A binder for the DUF3297 family protein from Rhizobacter sp. faces a surface of mixed chemistry. Hydrophobic side chains from strands, loops and a helix lie among acidic and basic groups, so the binder must cover nonpolar surface without leaving nearby charges and backbone groups short of partners. Here a nanobody (VHH) of 120 residues is mutated against that surface. All structures and binding effects are computed, and however plausible they look, none has been measured.

Target sequence: MNEAKQAPDMPDRLSVDPRSPHHDAAVFEHEIGIRLNGKERFDVEEYCISEGWVKVPAGRALDRKGQPLTIKLKGKVEAFYR

Starting nanobody: EVQLAESGGGLVEPGGSLRLSCAASGRDIRYLAMGWGRQAPGKQRELVATINPFGATKYVDSVKGRFTISRDNAKNTVYLQMNSLKPEDTAVYYCNAIFYYTPDYYEVSWGQGTQVTVSS

Residues are numbered sequentially along each chain, not by an antibody scheme. In the starting model, the binder's CDR1 lies over target V16, D17 and P18, and CDR2 places F54 among target L14, V16, F28, I32, I34, V44 and Y47. CDR3 runs along the target loop containing A58, G59 and R60. Each design is made from the best design so far and compared with it.

## Design 1: Arginine, glycine, phenylalanine and glutamate

R27D/G55H/F99D/E107Q sharply reduces predicted binding. In the starting design, binder R27 hydrogen-bonds to the backbone of target R60, F99 rests against that arginine, and E107 forms a salt bridge with it. G55 only grazes target E31. The variant cannot be placed reliably, so its contacts are unknown. Changing so many partners of R60 together may be the problem, but no single mutation can be blamed.

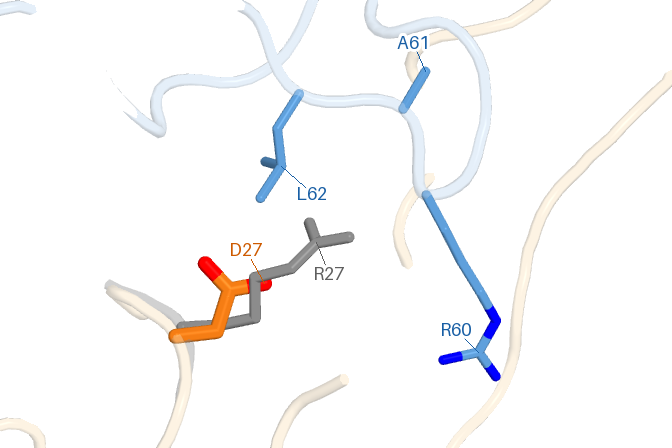
R27D laid onto the earlier pose near target R60, A61 and L62, with the old side chain gray, the new one orange and target residues blue. These views use one predicted model apiece and draw its polar contacts as dashes; the description keeps to bonds found in a majority of the models.

## Design 2: The hydroxyl at 100

Y100F is predicted to improve binding. The CDR3 tyrosine touches target D43 and makes a backbone-to-backbone hydrogen bond with target G59. Phenylalanine keeps both and also meets target F42. Elsewhere, binder A33 and T50 gain contact with F42, and Y31 with target E45. Removing the hydroxyl probably lets the ring settle more comfortably against its aromatic neighbor. Y100F is carried forward.

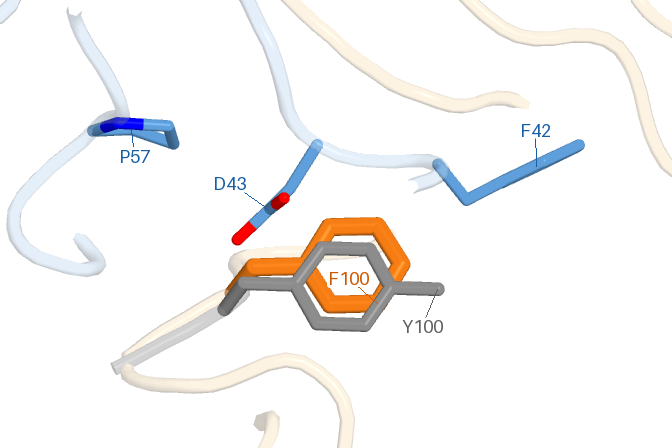
Y100F with target F42, D43 and P57.

## Design 3: Lysine at 56

With A56K, computed binding goes down. The small CDR2 alanine sits against target E31 and F42. Lysine keeps those contacts and reaches target E40 and R82, but this brings its positive charge close to the arginine. Binder T57 also loses its backbone hydrogen bond to E31. Repulsion is a likely cost, and touching more residues evidently does not make up for it.

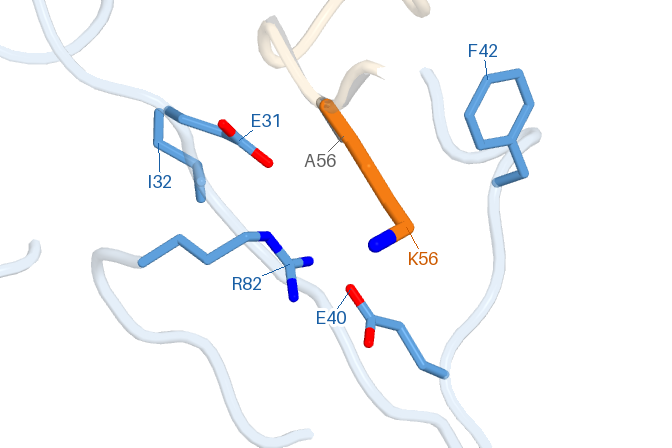
A56K with target E31, E40, F42 and R82.

## Design 4: A shorter acid at 107

E107D leaves predicted binding essentially unchanged. Both acids form a salt bridge from CDR3 to target R60, whose long, flexible side chain can presumably adjust to a partner one methylene shorter. The best design so far keeps its glutamate.

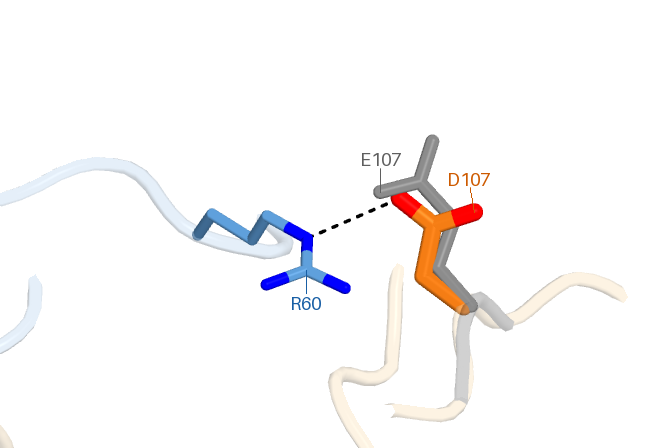
E107D with target R60.

## Design 5: Position 27 and the CDR2 tip

R27E/N52L/P53D/F54Y is strongly disfavored by the calculation and yields no dependable model of the complex. Before mutation, binder R27 and N52 hydrogen-bond to the backbones of target R60 and F42, respectively, P53 touches target V16, and F54 fills the hydrophobic pocket. A hydroxyl in that pocket and a carboxylate beside it could both be costly to bury, although their effects cannot be separated from the other mutations.

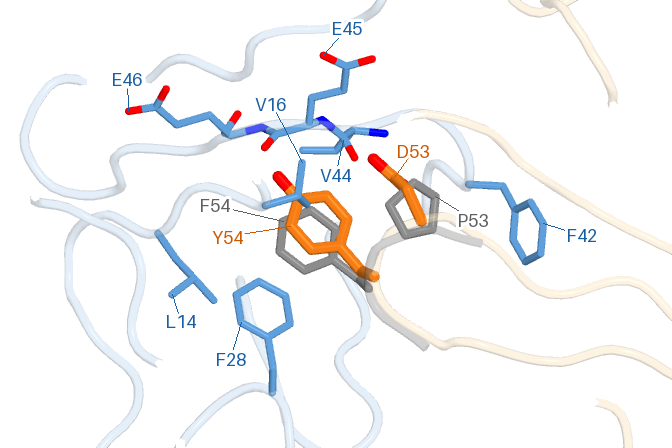
F54Y and P53D laid onto the earlier pose among target L14, V16, F28, F42, V44 and E45.

## Design 6: Tyrosine at 55

The G55Y design is predicted to bind more tightly. Glycine hardly reaches target E31, whereas tyrosine lies against both E31 and F28, extending CDR2's coverage next to binder F54. Some contacts disappear: binder Y31 with target E45, binder A33 with target F42, and the backbone hydrogen bond from binder T57 to E31. The new aromatic contact appears to outweigh them. G55Y joins Y100F in the best design so far.

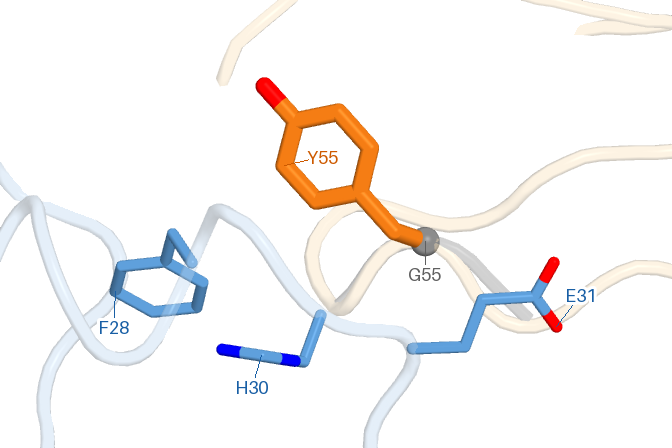
G55Y with target F28, H30 and E31.

## Design 7: A hydroxyl at 99

Predicted binding is reduced by F99Y. Either CDR3 ring rests on target G59 and R60, so the contacts do not explain the difference. One possibility is that the hydroxyl gives up water without finding a hydrogen-bond partner. Phenylalanine stays.

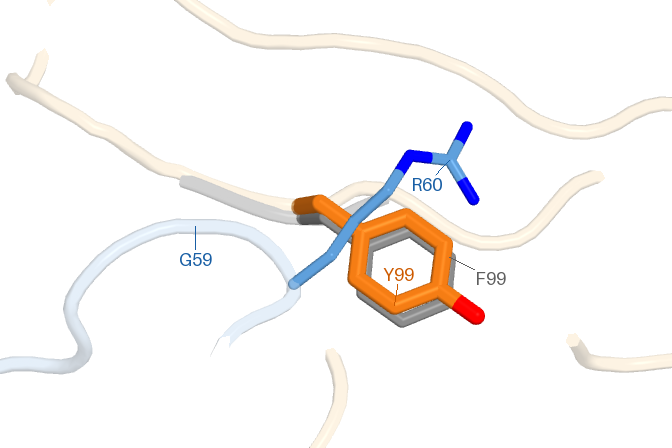
F99Y with target G59 and R60.

## Design 8: Mutations in all three CDRs

Computed binding falls steeply with R27W/Y31H/K58V/F100Q, and the variant's position on the target is uncertain. In the best design so far, binder R27 bonds to the target R60 backbone, Y31 covers target V16, D17 and P68, and both K58 and F100 lean on target F42. Disturbing several parts of the interface at once may leave too little to hold it together.

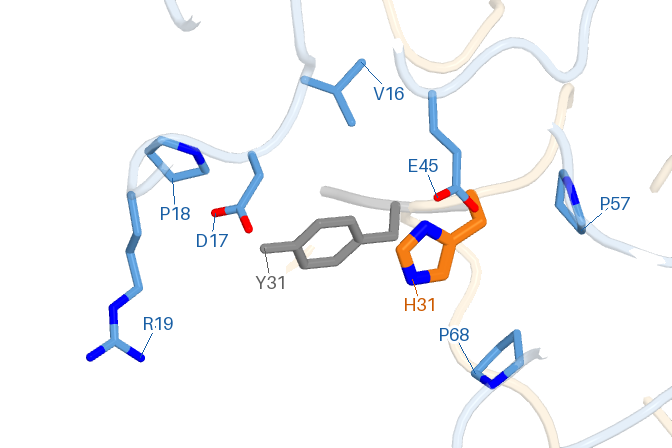
Y31H with target V16, D17, P18, E45 and P68.

## Design 9: Histidine at 31

Y31H on its own is predicted to impair binding. Histidine keeps the CDR1 tyrosine's contacts with target D17 and P68, but loses V16 and swaps the hydrogen bond to D17 for one to target Q67. The smaller, more polar ring seems a poorer cover for this partly hydrophobic patch. The drop is milder than in design 8, suggesting that the other mutations there added to the damage.

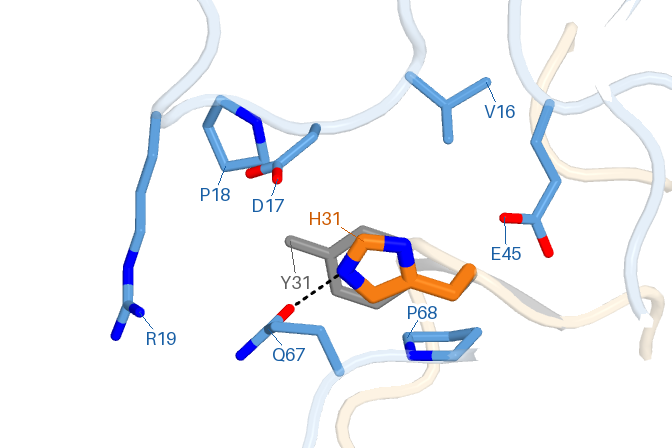
Y31H with target V16, D17, Q67 and P68.

## Design 10: Positions 30, 33, 52 and 108

The calculation favors R30T/A33P/N52A/V108Y. In CDR1, binder R30 touches target P18, while its threonine replacement touches V16. A33 only skims target F42, while proline sits against D43. In CDR2, alanine at 52 keeps contact with F42 but gives up the asparagine's hydrogen bond to its backbone. In CDR3, V108 scarcely meets target R60, whereas Y108 hydrogen-bonds to it through the backbone.

The surroundings adjust too. Binder R27 leaves target R60 and L62 for P68, and binder E1 loses a salt bridge with R60. Binder Y31 gains contact with target E45, and F54 with E46. The smaller residues at 30 and 52 may let the loops seat more closely, but the gain belongs to the set as a whole. All four mutations are carried forward.

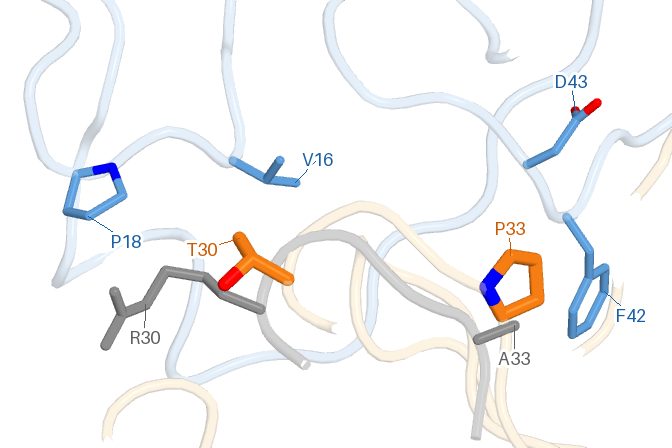
R30T and A33P with target V16, P18, F42 and D43.

## Design 11: Position 52 and CDR3

A52L/F99Y/Y108K/S109W is predicted to bind far more weakly, with no trustworthy arrangement of the complex. Binder A52 previously fits against target F42, while F99, Y108 and S109 all engage target R60. F99Y is already disfavored alone. Leucine and tryptophan may additionally crowd the spaces of small residues, and lysine may repel the arginine.

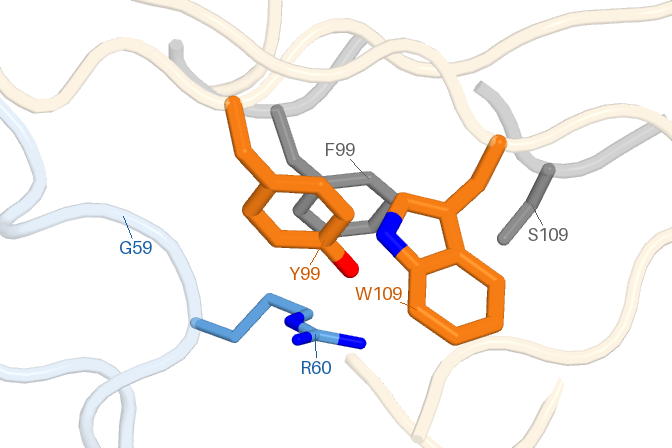
F99Y and S109W with target G59 and R60.

## Design 12: Asparagine at 99

F99N causes a large drop in computed binding. Unlike the ring that covers target G59 and R60, asparagine makes no lasting contact. Neighboring binder F100 loses both target F42 and its backbone hydrogen bond with G59, and binder A56 loses target R82. A hydrogen bond from binder Y31 to target D17 returns without compensating. Together with F99Y, this suggests that position 99 needs a nonpolar ring, which may also hold the next residue in place.

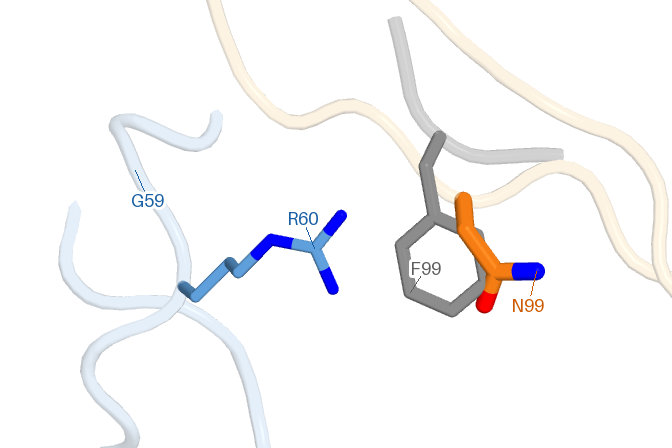
F99N with target G59 and R60.

## Design 13: Positions 31, 33, 55 and 99

Predicted binding is greatly reduced for Y31S/P33V/Y55L/F99D, and no convincing complex emerges. The mutations remove the binder's rings from target V16, D17 and E45 (Y31), D43 (P33), F28 (Y55), and G59 and R60 (F99). The result agrees with the single mutations at 31 and 99, but cannot tell us whether valine at 33 or leucine at 55 would be tolerated alone.

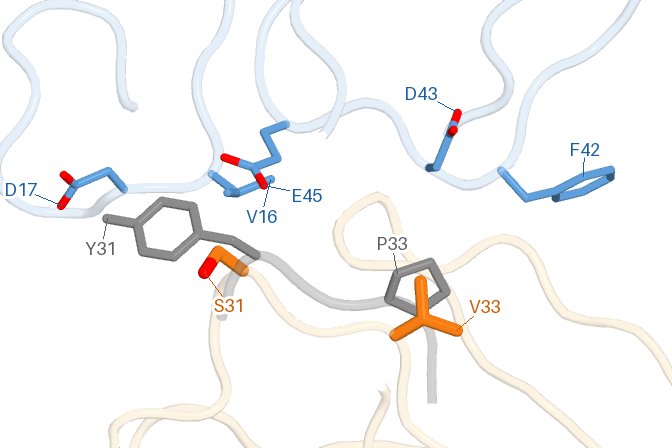
Y31S and P33V with target V16, D17, F42, D43 and E45.

## Design 14: Three reversions and an arginine

T30R/A52N/P53R/Y55G is heavily disfavored, and its binding geometry is unresolved. Three mutations restore starting residues at positions that now touch target V16, F42 and F28. Only P53R is new, replacing a proline that lightly brushes target V16, F42 and V44. A long, charged side chain may fit badly there, and the proline may help shape CDR2, but the reversions also undo parts of earlier gains.

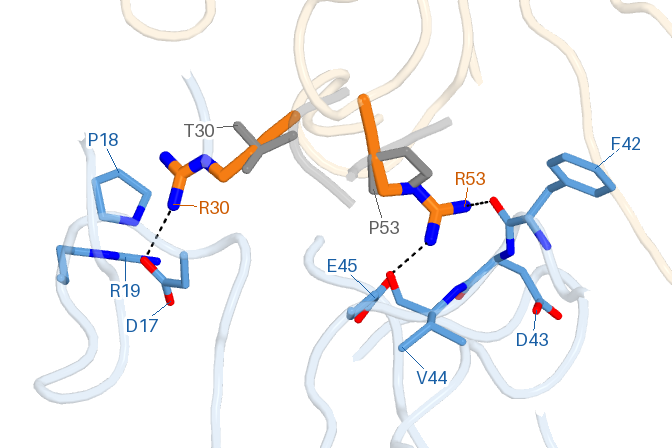
P53R and T30R with target D17, P18, F42, D43, V44 and E45.

## Design 15: Proline at 109

S109P alone is predicted to impair binding severely. The CDR3 serine hydrogen-bonds to target R60, and the proline variant has no reliable placement to compare with it. Proline lacks both the hydroxyl and the backbone NH, and it restricts the chain's conformation. The effect may therefore extend to binder E107 and Y108, which engage the same arginine.

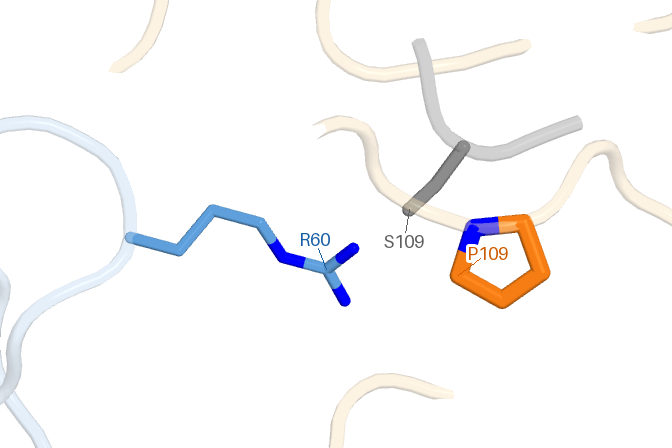
S109P with target R60.

## Design 16: Aspartate at 101

With Y101D, computed binding goes down a long way. The CDR3 tyrosine lies along target A58 and G59 and hydrogen-bonds to the R60 backbone. Aspartate makes only glancing contact with G59 and R60. Binder F100 also loses target F42, and binder P103 loses target K39 and R41. An acid near an arginine might look attractive, but no salt bridge forms, and the ring's broad surface seems necessary to support the loop.

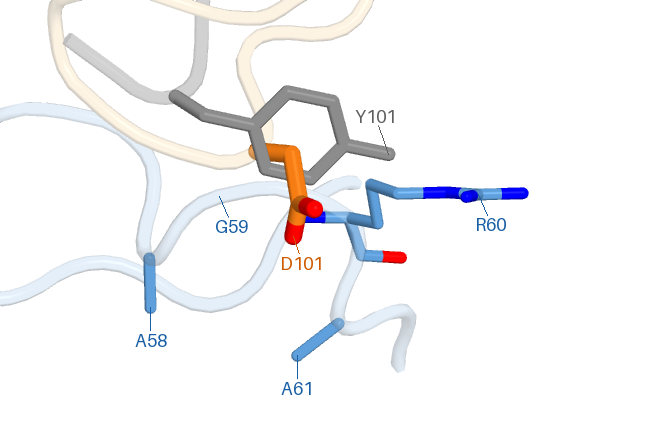
Y101D with target A58, G59, R60 and A61.

## Design 17: Positions 27, 53, 100 and 108

R27K/P53L/F100L/Y108H is predicted to weaken binding markedly, and the calculation settles on no credible complex. Beforehand, binder R27 touches target P68, P53 borders target V16, F42 and V44, F100 covers F42 and D43, and Y108 bonds to target R60. Several of these mutations look conservative, yet leucine lacks phenylalanine's flat face and proline's rigidity. Which change matters most remains unknown.

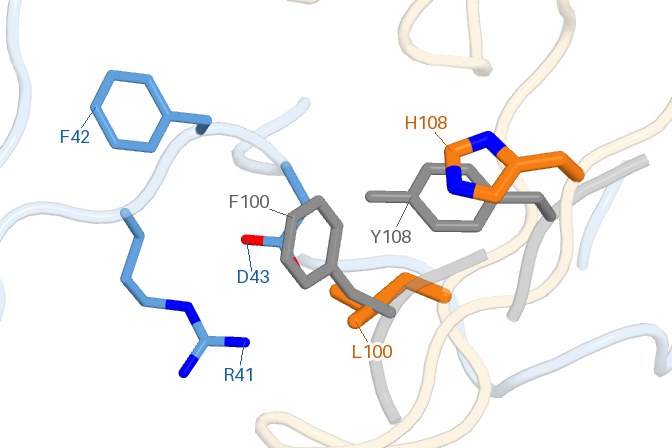
F100L and Y108H with target R41, F42 and D43.

## What the predictions favor

The best design overall is design 10, which carries R30T/A33P/N52A/G55Y/Y100F/V108Y. Its predicted binding is much better than that of the starting nanobody, and its interface is modelled with confidence.

Final nanobody: EVQLAESGGGLVEPGGSLRLSCAASGRDITYLPMGWGRQAPGKQRELVATIAPFYATKYVDSVKGRFTISRDNAKNTVYLQMNSLKPEDTAVYYCNAIFFYTPDYYEYSWGQGTQVTVSS

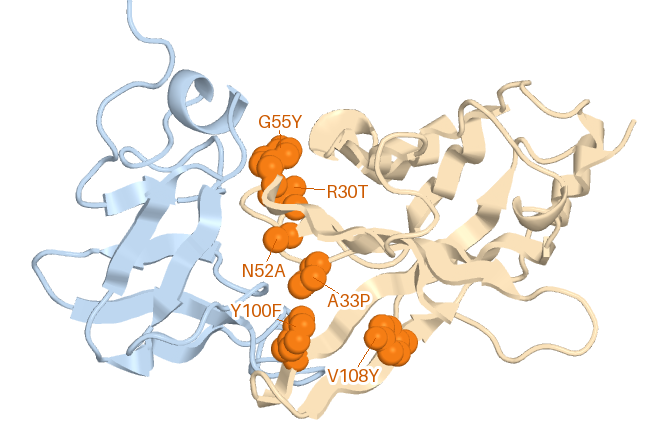
The final complex, with the target pale blue, the binder pale orange and side chains that differ from the start as orange spheres.

The predictions favor aromatic rings across this site. Binder F54 fills the pocket around target L14, V16, F28, I32 and I34, although it is never mutated alone. Tyrosine at 55 extends coverage over target F28, and tyrosine at 31 suits the patch at target V16 and D17 better than histidine. In CDR3, phenylalanine is preferred to tyrosine at 99, against target G59 and R60, and at 100, against F42 and D43. Tyrosine at 101 covers target A58 and G59. The compact binder residues T30, P33 and A52 are favored as a group with Y108.

Polar contacts center on target R60, which meets an acid at binder position 107, either glutamate or aspartate, along with the Y108 backbone and the serine at 109. Binder F54 and F100 also pair their backbones with target I32 and G59. The calculations argue against small polar or acidic replacements for the rings at 99 and 101, proline at 109, and a positive charge at 56 beside target R82.